The target is a CheY-like chemotaxis protein from Pseudomonadota, or possibly one domain of it: MTDQNTIGCAMIVDDEPFDQMMYERILKRSGLVDQVIGFQYAAEALDYLARPDRSKVDVIFLDINMPRMNGFEFLEAANRDLGPAFVKVCVVMLTTSIAPEDRARAASYDAVRDFISKPLGKDDVVHVANLLAEVQ

The starting design is a 66-residue minibinder: SRAERLRARVIEVLAGILSESQRRALEQAPDEESLGDVVDDIDVELYDALTPEKRREMIEIMRELP

The site on the target is largely helical. Pro17, Phe18, Met21 and Met22 form a nonpolar patch, bordered by the positive charges of Arg25 and Arg29, with Pro119 in a nearby loop and Lys122 just beyond it. The binder covers the patch with its third and fourth helices and offers Asp37 and Asp40 to the arginines. Every structure and every effect on binding here is computed, not measured. Each variant is compared with the parent, the best design up to that point.

True or false: E33D would boost the binder's affinity for the target. False; predicted affinity stays level. Glu33, in the binder's third helix, only grazes the target's Arg29, and the shorter aspartate does the same with the same charge.

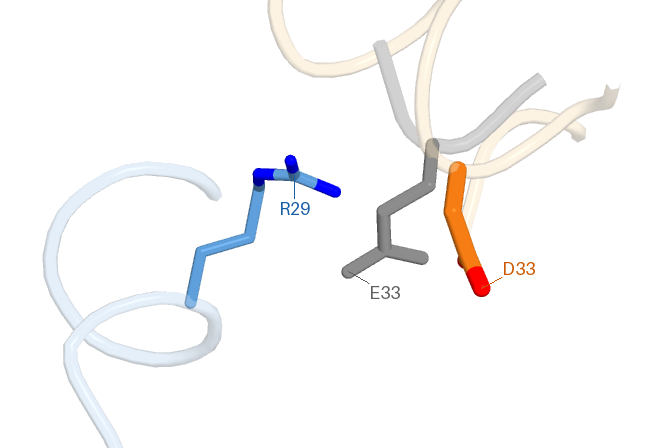
E33D beside the target's Arg29, with the old side chain in gray, the new one in orange and target residues in blue. Here and below, any dashes link polar atoms that lie close in one sampled model; a bond that most other predictions lack is treated as absent in the text.

What is the verdict on Q28E? Neutral, by prediction. This position in the binder's second helix makes no lasting contact with the target as either residue, so the added charge has no apparent partner.

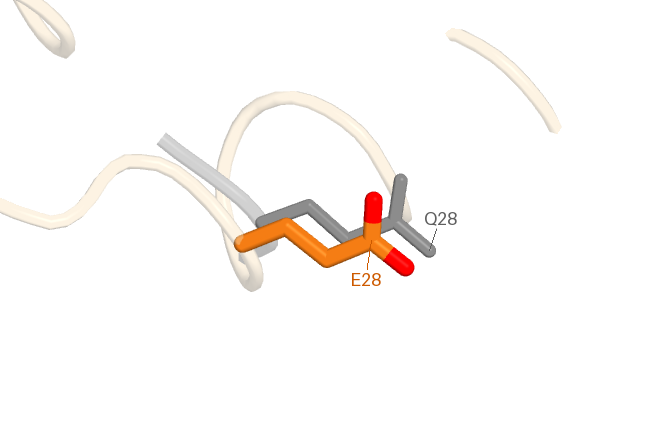
Q28E, with no target residue near enough to be drawn.

What is your best estimate: does E33S strengthen, weaken or preserve binding? It preserves it, by the computed estimate. Serine still brushes the target's Arg29, which suggests that a charge here matters little. The binder's Met58 also loses contact with the target's Phe18, at no evident cost.

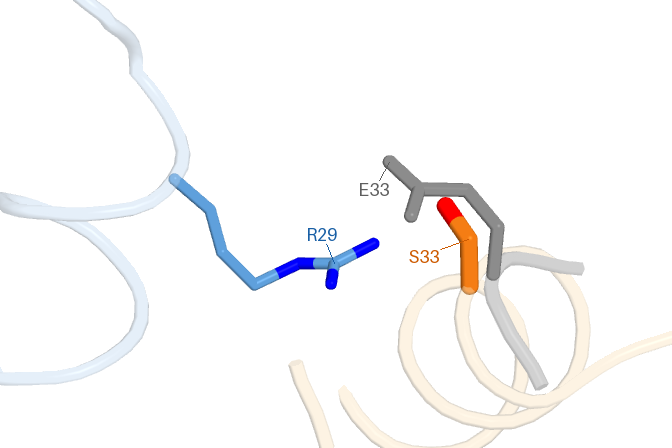
E33S beside the target's Arg29.

True or false: R55N would raise affinity. False; predicted affinity goes down. Arg55, in the binder's fourth helix, rests against the target's Phe18, and with asparagine the complex cannot be modelled reliably. A long, positively charged side chain can lie along an aromatic ring, and short, neutral asparagine probably cannot replace it.

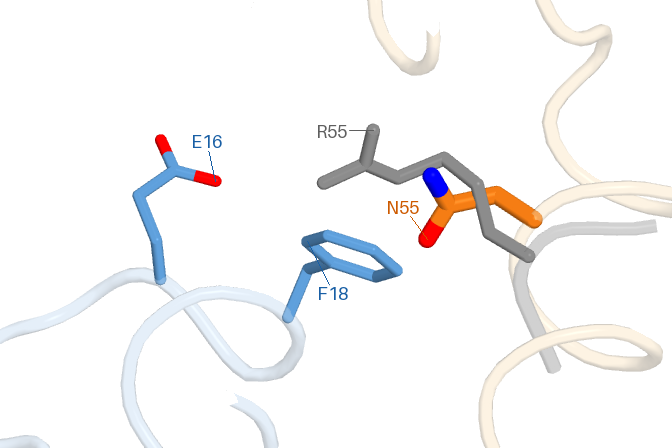
R55N with the target's Glu16 and Phe18.

And the verdict on D37S? Neutral in the model. The salt bridge from the binder's third helix to the target's Arg29 becomes a hydrogen bond from serine. Meanwhile the binder's Asp41 pairs with the target's Lys122 and its Glu45 settles against Pro119, which may offset any loss.

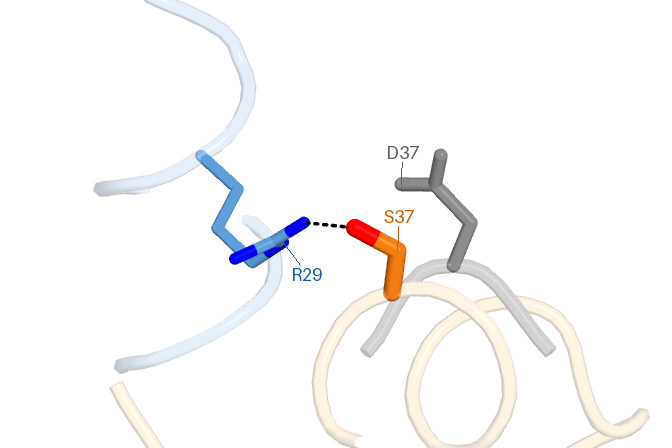
D37S beside the target's Arg29.

Would you expect E45D to strengthen, weaken or preserve binding? It is predicted to preserve it. The parent's Glu45, in the third helix, just reaches the target's Pro119, and aspartate falls short. So faint a contact seems dispensable.

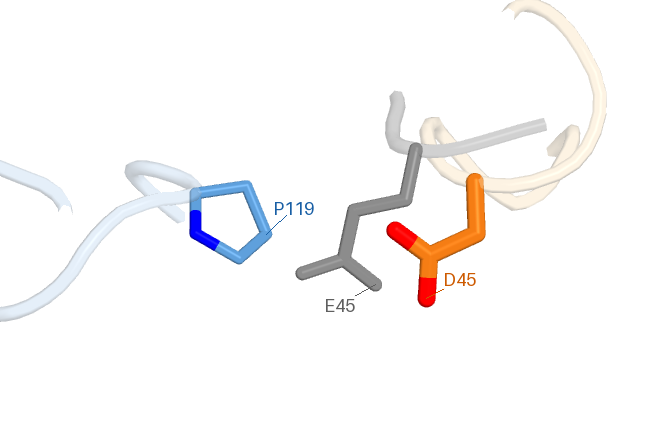
E45D near the target's Pro119.

True or false: R55W would improve affinity. False; computed affinity drops. Tryptophan might in principle stack on the target's Phe18, which arginine touches, but no dependable bound arrangement emerges. Taken with asparagine, this suggests that the position prefers length with flexibility, a positive charge, or both.

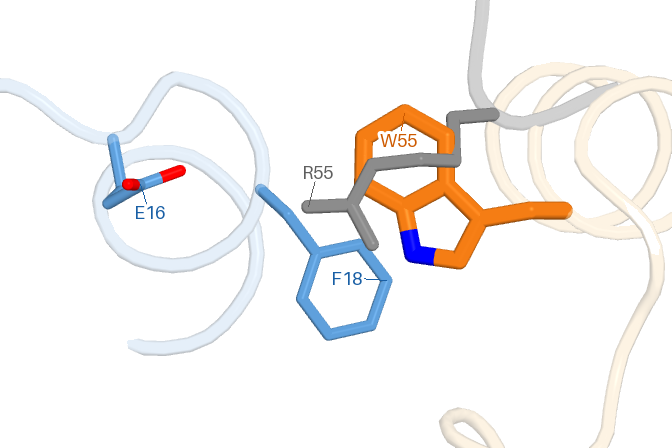
R55W with the target's Glu16 and Phe18.

How about the verdict on M62Q? Detrimental, by prediction. Met62, in the binder's fourth helix, nestles among the target's Phe18, Met21, Met22 and Arg25, and its backbone hydrogen bonds to that arginine. The glutamine variant has no trustworthy placement on the target. Although similar in size, glutamine probably pays a price for bringing a polar amide into oily surroundings.

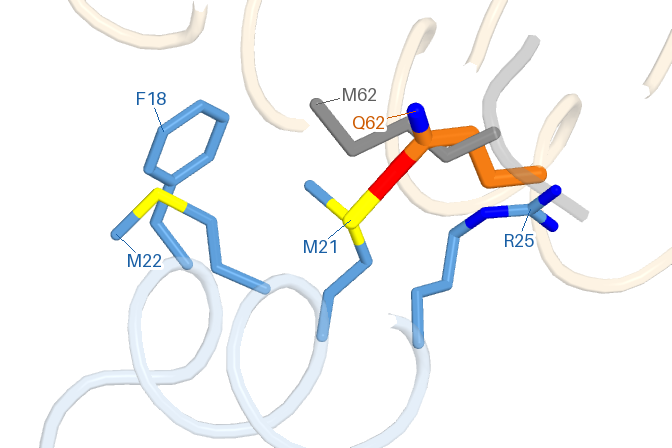
M62Q among the target's Phe18, Met21, Met22 and Arg25.

Do E33D and S34A together strengthen, weaken or preserve binding? They preserve it, by the computed estimate. Position 33 still skims the target's Arg29, and its neighbor in the third helix stays clear of the target as serine or alanine, so the interface hardly changes.

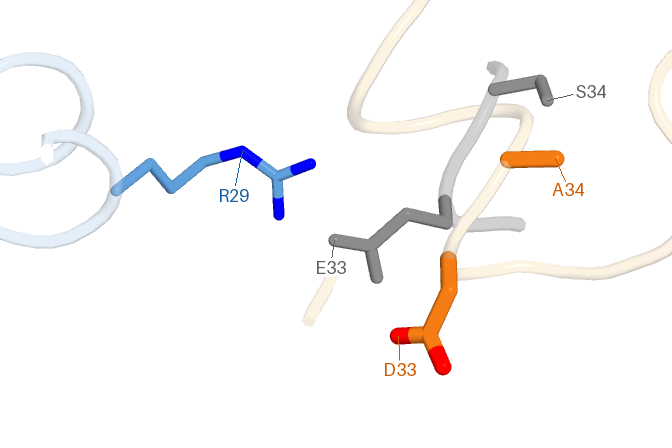
E33D and S34A near the target's Arg29.

True or false: M62F would boost affinity. True; predicted affinity goes up. Phenylalanine meets the same target residues as methionine: Phe18, Met21, Met22 and Arg25. The backbone hydrogen bonds from binder positions 62 and 65 to Arg25 disappear, while the binder's Asp41 gains a salt bridge to the target's Lys122. A broad, rigid ring likely fills this nonpolar patch better, a reading that also fits the glutamine result. This variant becomes the parent.

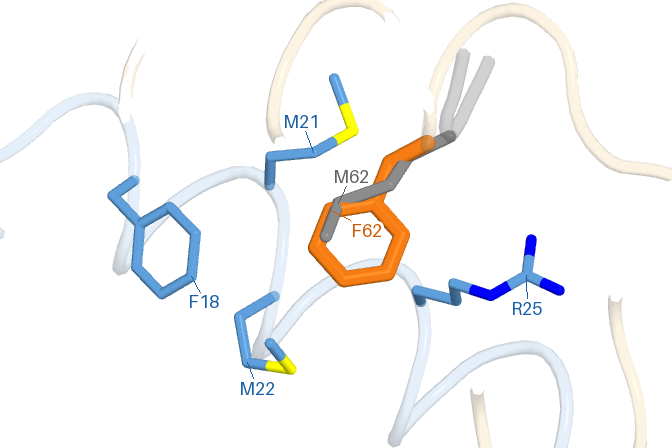
M62F among the target's Phe18, Met21, Met22 and Arg25.

What is the verdict on I59W? Strongly detrimental in the model. Ile59, a turn from Phe62 along the binder's fourth helix, lies against the target's Pro17 and Phe18. Tryptophan leaves no credible model of the complex, perhaps because its double ring is too bulky for the space.

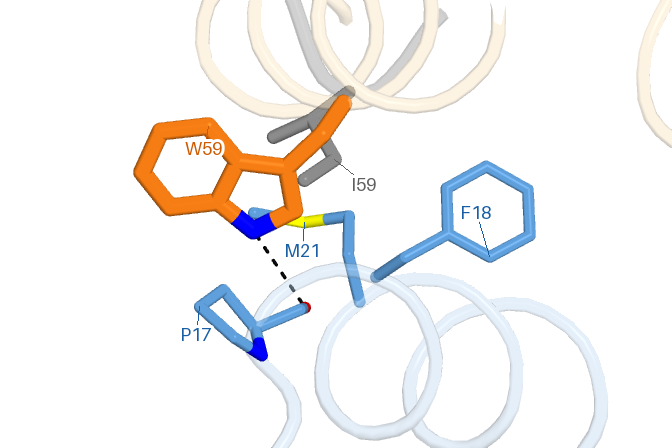
I59W with the target's Pro17, Phe18 and Met21.

Does I59Q strengthen, weaken or preserve binding? It weakens it, by the computed estimate. Glutamine keeps the contacts with the target's Pro17 and Phe18 and reaches Met21, and the backbone of the binder's Leu65 bonds to Arg25 again. But the binder's Phe62 loses touch with Met22, Asp40 no longer rests against Arg29, and Asp41 lets go of Lys122. Position 59 seems to need a side chain that is both compact and nonpolar.

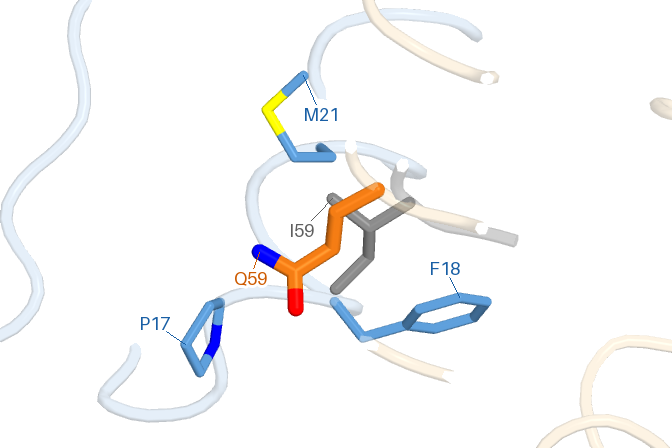
I59Q with the target's Pro17, Phe18 and Met21.

True or false: R55K and R63K together would raise affinity. True; predicted affinity rises. On the binder's fourth helix, Lys55 touches the target's Phe18 and Lys63 touches Met21, just as the arginines do, so the contacts do not explain the gain. Neither substitution can be credited alone. Lysine does keep the length and charge that asparagine and tryptophan give up at position 55. Both substitutions pass into the new parent.

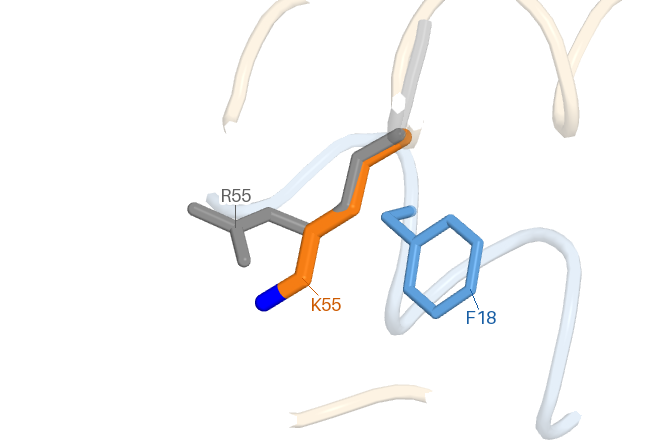
R55K beside the target's Phe18.

Your verdict on D37A? Neutral, by prediction. The salt bridge to the target's Arg29 dwindles to a glancing touch. Since serine is tolerated here too, this bridge appears to add little, possibly because it is exposed to water and the binder's Asp40 is close by to engage the same arginine.

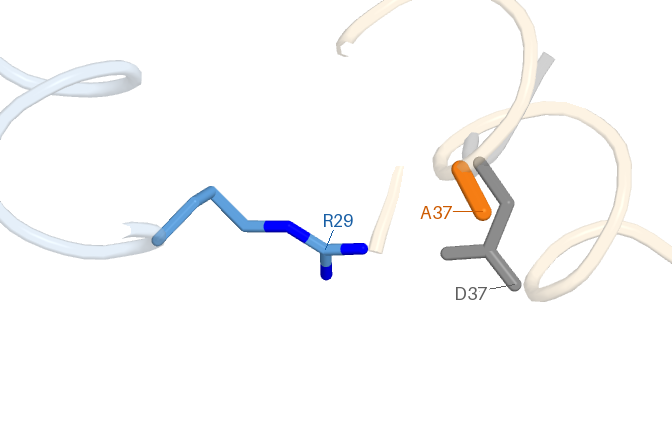
D37A beside the target's Arg29.

Would P66Y strengthen, weaken or preserve binding? It is predicted to weaken it greatly. Pro66 ends the binder's chain and hydrogen bonds through its backbone to the target's Arg25. With tyrosine, the binder cannot be placed with any certainty. Proline's small ring may hold the chain end in position, or tyrosine may crowd the target's helix.

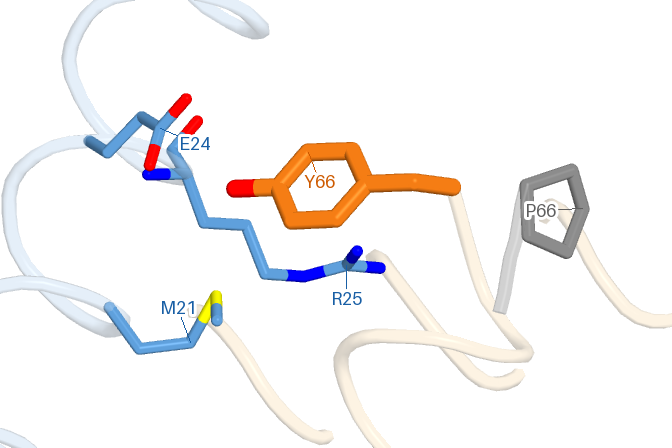
P66Y with the target's Met21, Glu24 and Arg25.

True or false: E45D would boost the affinity of the current parent. False; computed affinity holds steady. In this background, both glutamate and aspartate lie against the target's Pro119. As before, the length of this acidic side chain seems unimportant.

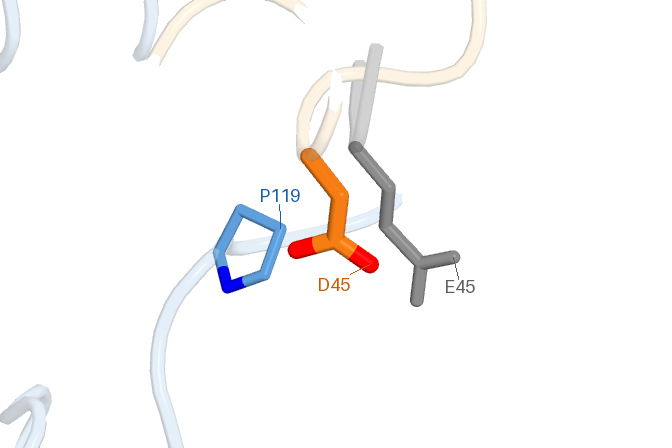
E45D beside the target's Pro119.

What is the verdict on D43S? Strongly beneficial in the model. Asp43, in the binder's third helix, has no persistent contact with the target, whereas serine sits against the target's Met22. The binder's Tyr47 now touches and hydrogen bonds to the target's Asp19, and the backbone of Glu33 bonds to Arg29, while Val44 and Glu45 leave Pro119. A carboxylate is costly to strip of water, so a small, uncharged residue plausibly lets the helix settle onto the nonpolar patch. This variant becomes the parent.

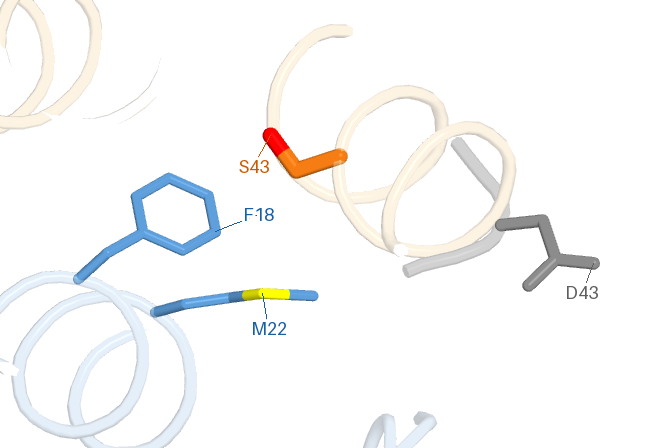
D43S with the target's Phe18 and Met22, the old binder overlaid on the new pose.

The best design overall carries D43S, R55K, M62F and R63K. It is predicted to bind far better than the starting design, and its interface is modelled with confidence.

Its sequence is: SRAERLRARVIEVLAGILSESQRRALEQAPDEESLGDVVDDISVELYDALTPEKKREMIEIFKELP

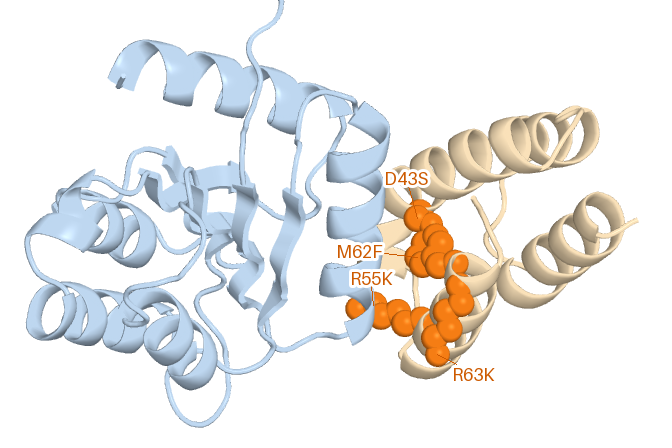
The whole final complex, with the target in pale blue, the binder in pale orange and the side chains that differ from the start as orange spheres.

So what does this target want from a binder? The predictions favor close, mostly nonpolar cover for the target's Pro17, Phe18, Met21 and Met22. On the binder's fourth helix, that means an aromatic ring at 62, a compact hydrophobe such as isoleucine at 59, and a long, positive side chain at 55, where lysine does well in combination with Lys63. On the third helix, they favor small, uncharged serine at 43 against Met22, alongside Val44, with Tyr47 spanning the patch and bonding to the target's Asp19.

Around the rim, the best model pairs the binder's Asp40 with the target's Arg25 and Arg29, and Asp41 with Lys122, though neither position is varied here. Proline is favored at 66, where the backbone engages those same arginines. Binder positions 28, 33, 34, 37 and 45 tolerate the substitutions tried. The predictions argue against glutamine at 59 or 62, aspartate at 43, asparagine at 55, and bulky aromatics at 55, 59 or 66.